Q: What surface does this minibinder cover on its target, a bacterial IS200/IS605 family transposase?

The target sequence is: MHSFTGCLVHCVWSTKNRETCLSPDLRERLWPYLGGIAKRNQMKTLAIGGASDHVHILLSLPATSSVAKAMQLLKGNSSKWIREIFPTMHSFGWQALAQNKESLICRVRQLYGGT

The starting binder is: QTRLEREHGVRIEELREDGDNLIVKLTRRNGRRRIVRIPGFRALVRRVAAALADDDDDDDDDEVADAAFAIAADFAVFNALEVIREDDERRRRQ

Structure prediction before any mutation:
Amino acid sequence: MHSFTGCLVHCVWSTKNRETCLSPDLRERLWPYLGGIAKRNQMKTLAIGGASDHVHILLSLPATSSVAKAMQLLKGNSSKWIREIFPTMHSFGWQALAQNKESLICRVRQLYGGT
Amino acid sequence: QTRLEREHGVRIEELREDGDNLIVKLTRRNGRRRIVRIPGFRALVRRVAAALADDDDDDDDDEVADAAFAIAADFAVFNALEVIREDDERRRRQ
């Protein structure tokens, strides 16, 4: 039997320069959009939250996916969507990964012999 | 003292389930007490528990439930503290 061993990660990322541009109305549309990106890529968004300057997500990743790829997909597609859909945000961007502190909680369940 | 408590200048005094919600009692650095009610917490715990369970093999239901609670609580507390921070910053700008 192929046992699925997933990873639960708590990812946090911010807007470029921590700009407080994520209005409540934008977030109401952004959260479902992020969920759609995840679903199309065999990931589950267990929870999404945030404020005007950041997003955090509790994400379930299959064993075949990496956190780096997940972040690329979520941040890249959502920034493009924001720039295209919201006229006043044509220059929007997320902060580059190397400039952020990110919290990762990785939980892997292993069967016998895992130490 | 957790990383979240240090970063946000709070001390978490109590985490308690109340129906579907998580009740977070905390004390801020200025000594003020805050009580935050986080809706939808039980549903989050269930989603996390489902994600932790892989198949019908020998799962320890208590271990999964404890882990799911801890993971869900960590996320929920993070969110609550960020809401408080945003409210504080809004007041400062006004």

A: Mostly a face of β-strands and nearby loops. Binder helix 2 lies against target L8, L46 and A47, while helix 3 crosses target H10, H56 and L58 and reaches the loop at S52 and D53. All structures and mutation effects here come from computational prediction, not measurement.

Q: What does A53V/D58G do as a first step?

A: Predicted binding is essentially unchanged. Neither binder position, in helix 2 and the following loop, keeps a consistent contact before or after.

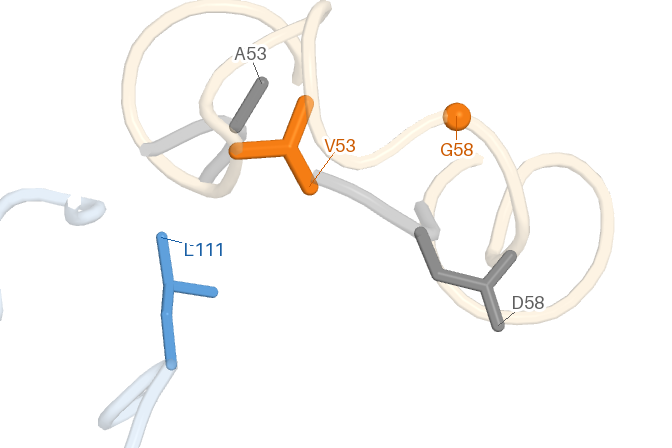
Binder D58G and A53V near target L111, with the old binder overlaid on the new pose, old side chains gray, new ones orange and target residues blue. Only one of the repeated predictions is pictured each time, with dashes for its possible hydrogen bonds; a bond that most other predictions lack is treated as absent in the text.

Q: And L52A/E86Y?

A: It ranks worse. In helix 2, alanine gives up the leucine's packing against target L8 and R107. In helix 3, tyrosine loses the glutamate's hydrogen bonds to target S52, and the binder shifts. Either mutation could be responsible.

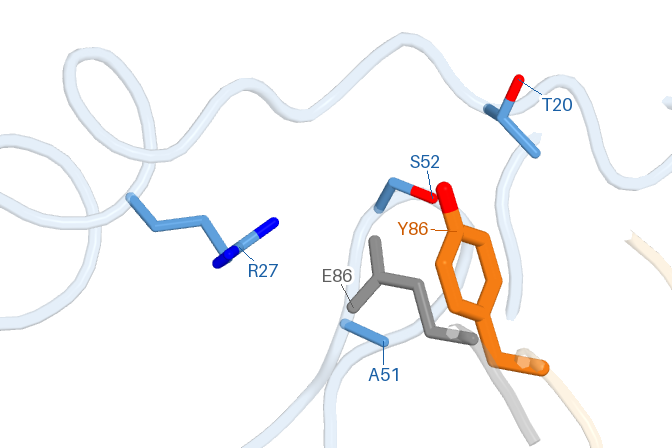
Binder E86Y with target T20, R27, A51 and S52.

Q: How does R3Q/F78Y fare?

A: It ranks about level. Tyrosine in helix 3 keeps the ring's contacts with target H10, V12 and H56. The binder moves, and its R3 and E86 hydrogen bonds to the side chains of target S103 and S52 disappear without evident net cost.

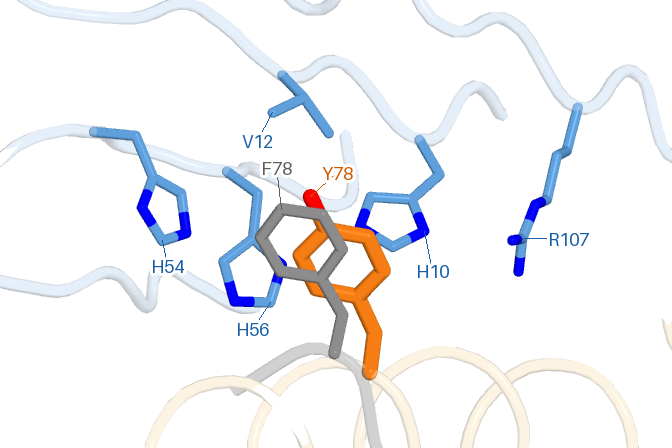
Binder F78Y with target H10, V12, H54 and H56.

Q: What about D59Q/D74I?

A: The calculation disfavors it. Binder loop residue D59 loses its salt bridge to target R109, and D74 in helix 3 loses its hydrogen bond to target H10. Glutamine lacks the charge and isoleucine the polar group, so either loss may matter.

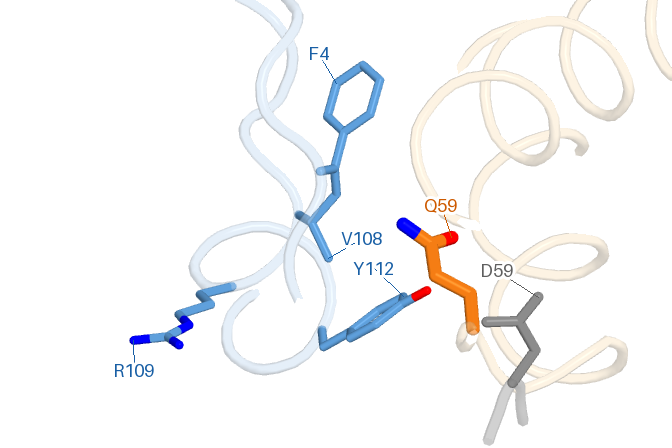
Binder D59Q with target F4, V108, R109 and Y112.

Q: And R47P/V48T/F78V?

A: This is a far poorer predicted binder, too uncertainly placed for its contacts to be read. Binder R47 originally hydrogen-bonds to the backbone of target L46, and V48 sits near target leucines. Proline may disrupt helix 2, but its effect cannot be separated from the others.

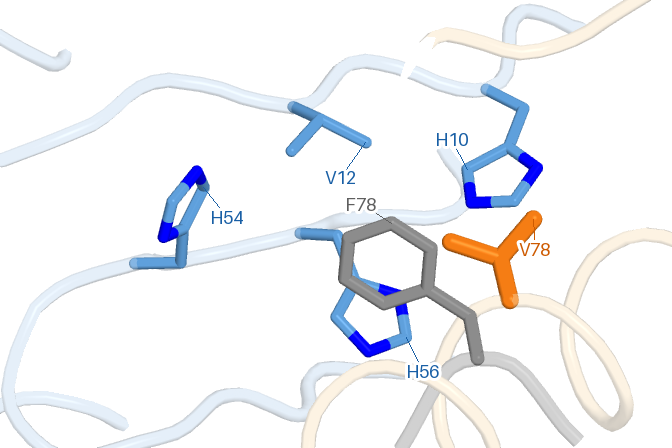
Binder F78V with target H10, V12, H54 and H56.

Q: What does F78S do alone?

A: The ranking hardly moves. The binder resettles, and serine only grazes target H10 and H56, so the ring's packing appears dispensable here.

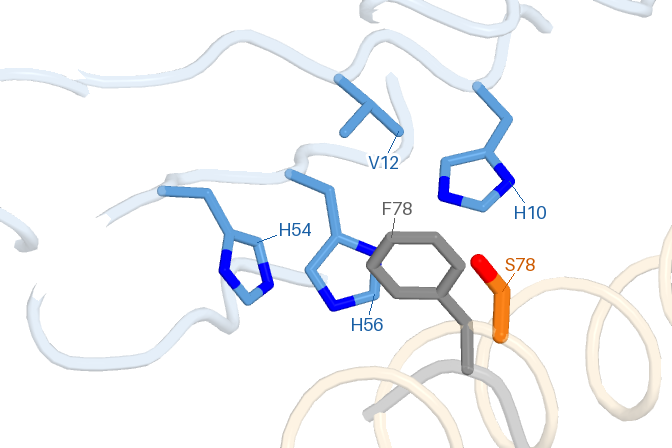
Binder F78S with target H10, V12, H54 and H56.

Q: How about V48I/E63Y/F75Y?

A: Predicted binding is greatly reduced. Binder F75, in helix 3, nestles among target H10, A47, I48, H56, I57 and L58. Tyrosine adds hydrogen bonds to target G49 and H56 but leaves I48 and I57, while binder E86 releases target S52. The hydroxyl may fit this pocket poorly, though the other mutations also alter the interface, with binder I48 meeting target L58 and binder Y63 meeting target R107.

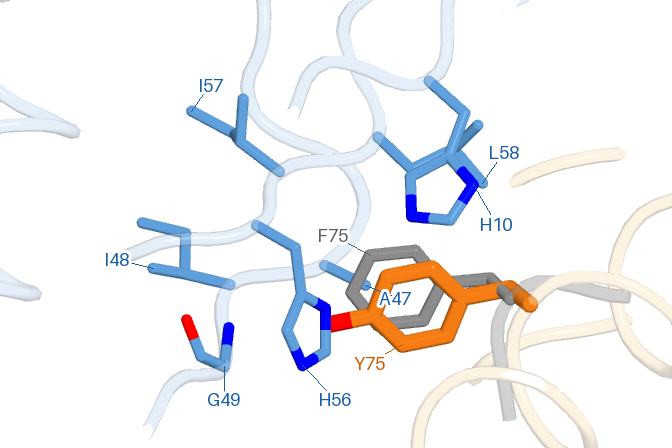
Binder F75Y with target H10, A47, I48, G49, H56, I57 and L58.

Q: And A51E/F75M?

A: It ranks worse. The glutamate in binder helix 2 gains a salt bridge to target K44 and a hydrogen bond to S60, but methionine misses target L58 and the binder shifts. A flexible chain may fill the pocket less well than a ring, although this step does not isolate it.

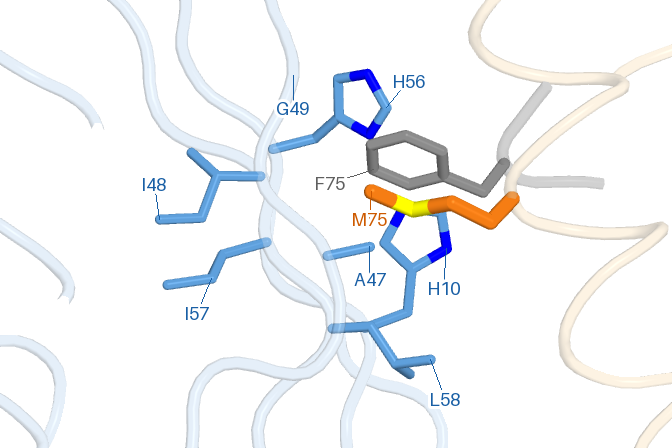
Binder F75M with target H10, A47, I48, H56, I57 and L58.

Q: What happens with V83Q?

A: Predicted binding improves, and this design replaces the start as the running best. Neither side chain at this helix 3 position steadily touches the target. A distant salt bridge appears between binder R3 and target E102, but local contacts do not explain the gain.

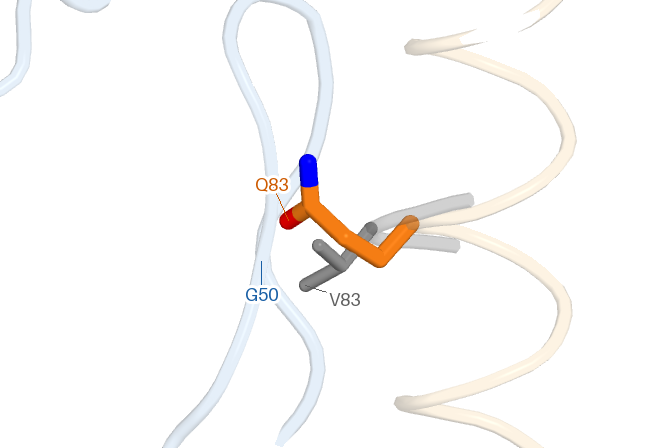
Binder V83Q with target G50.

Q: With Q83 in place, what about D55Q/N79V?

A: The calculation strongly disfavors it. Valine in helix 3 still touches target H56 but cannot make the asparagine's hydrogen bond, possibly leaving that histidine short of a partner. Glutamine in helix 2 settles against target F4, the binder moves, and its R3 salt bridge breaks.

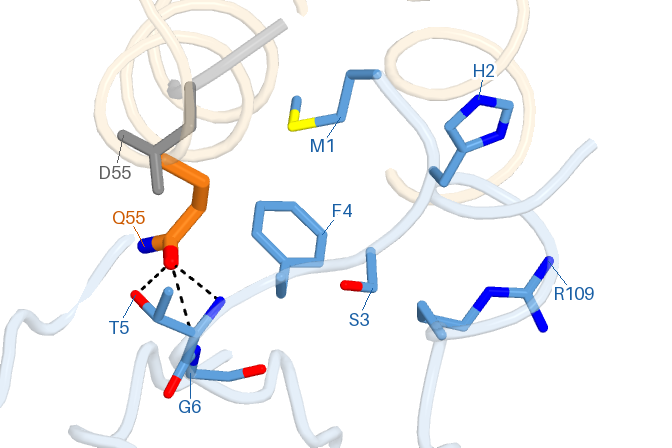
Binder D55Q with target M1 through G6 and R109.

Q: And E82D?

A: Predicted binding stays about the same. In helix 3, the shorter acid trades packing against target H54 for a hydrogen bond to it, apparently an even exchange.

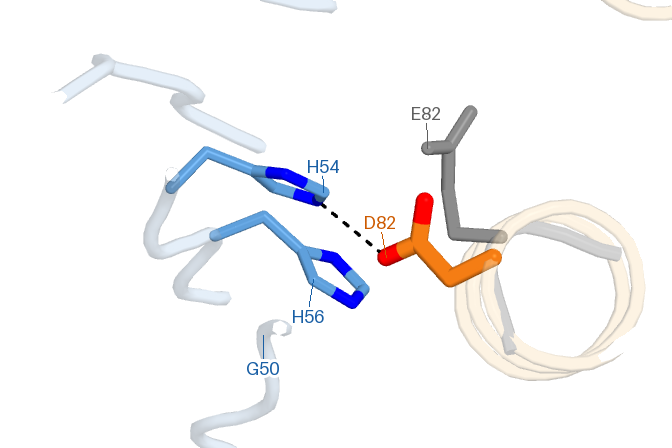
Binder E82D with target G50, H54 and H56.

Q: How does D55Q/F78S do?

A: It is a poorer predicted binder. Serine surrenders the ring's packing, and glutamine finds no lasting partner. Binder N79 also loses its hydrogen bond to target H56, and binder R3 and R85 lose their salt bridges. Since F78S is tolerated in the starting design, its cost may depend on context.

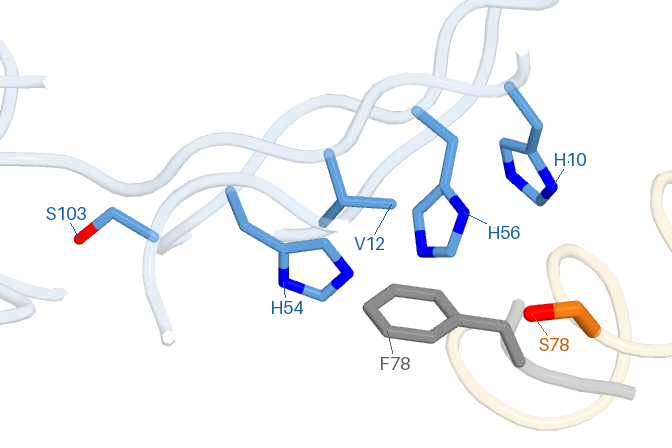
Binder F78S with target H10, V12, H54, H56 and S103.

Q: And D55Q by itself?

A: It ranks about level. The aspartate only brushes target H2 and F4, and glutamine makes no consistent contact. This suggests that the two earlier drops involving D55Q depend on N79V and F78S.

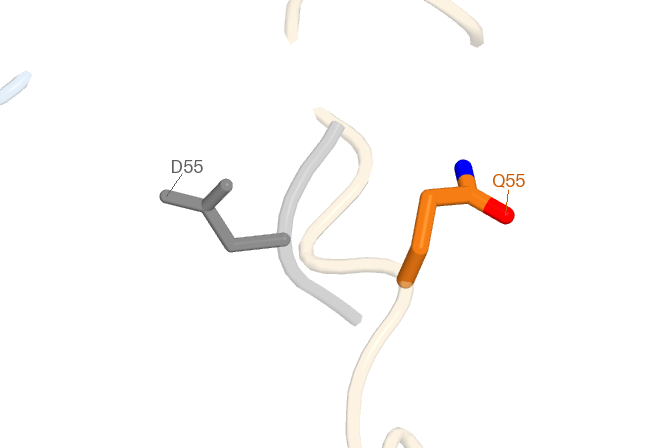
Binder D55Q, with the old binder overlaid on the new pose and no target residue near enough to draw.

Q: What about D55Q/E86V?

A: The calculation favors it, and both mutations join the running best. Valine gives up the hydrogen bonds to target S52 but stays against target A51, and the repositioned binder gains a salt bridge from its D54 to target K44. With D55Q neutral alone, E86V appears decisive, perhaps because a compact nonpolar group suits that alanine.

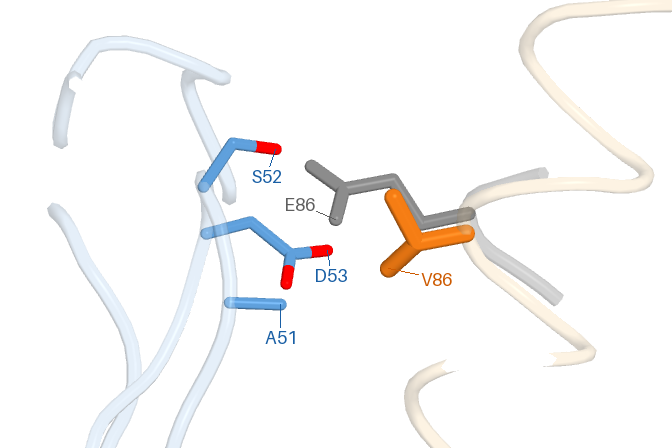
Binder E86V with target A51, S52 and D53.

Q: On that background, what does F78S/N79V/E82D give?

A: A better predicted binder, and all three mutations are carried forward. Serine again sheds most of the ring's contact. Valine loses hydrogen bonds to target G50 and H56 and rests against G49 and H56, while binder D82 now hydrogen-bonds to target H56. Aspartate may thus take over the asparagine's role, though no single mutation can be credited.

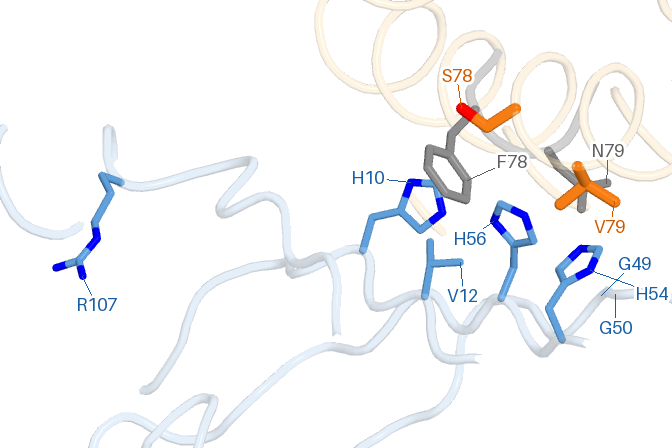
Binder N79V and F78S with target H10, V12, G49, G50 and H56.

Q: And A51W/Q55I/R85H?

A: Predicted binding is reduced. Tryptophan reaches beyond target L46 to G6, C7, L8 and S60, but isoleucine leaves target F4, and histidine in helix 3 loses the salt bridge to target D53. The binder shifts, and its L52, D54 and I71 lose contacts, possibly displaced by the bulky ring.

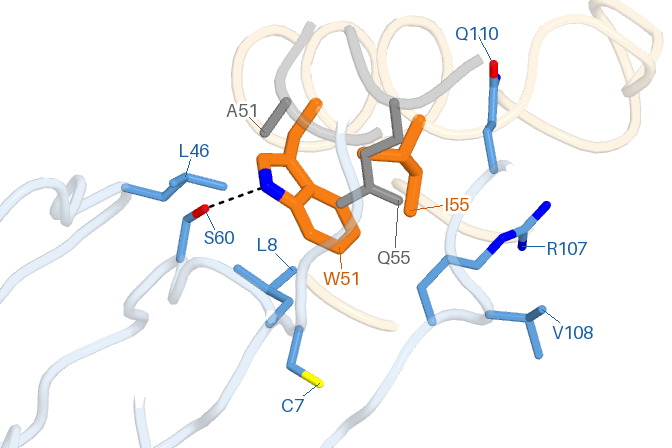
Binder A51W and Q55I with target C7, L8, L46, S60 and R107.

Q: Which design ranks best overall?

A: The one carrying D55Q/F78S/N79V/E82D/V83Q/E86V, a far better predicted binder than the start, with a confidently modelled interface.

Its sequence is: QTRLEREHGVRIEELREDGDNLIVKLTRRNGRRRIVRIPGFRALVRRVAAALADQDDDDDDDEVADAAFAIAADFAVSVALDQIRVDDERRRRQ

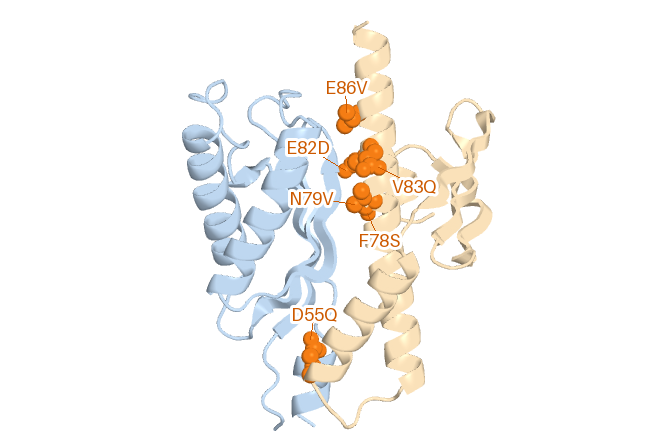
The whole final complex, with the target pale blue, the binder pale orange and side chains that differ from the start as orange spheres.

Q: What does this target want from a binder?

A: The predictions favor a nonpolar center: binder F75 in the pocket around target I48, H56 and L58, supported by binder L44, A51, L52 and I71. Along helix 3, they favor valine at 86 against target A51, and glutamine at 83, which in the final model hydrogen-bonds to the backbone of target G50. Target H56 seems to want a polar partner, either binder N79 or, beside V79, D82. Binder position 78 can be small in the right company. Around the edge, binder E7, D54, R85 and E89 form modelled salt bridges with target K101, K44, D53 and R18, respectively.

The warnings are less certain because they come from combined mutations. The predictions argue against proline in helix 2, tyrosine or methionine at binder position 75, larger residues at 51, trimming L52, and N79V without a replacement hydrogen bond to target H56.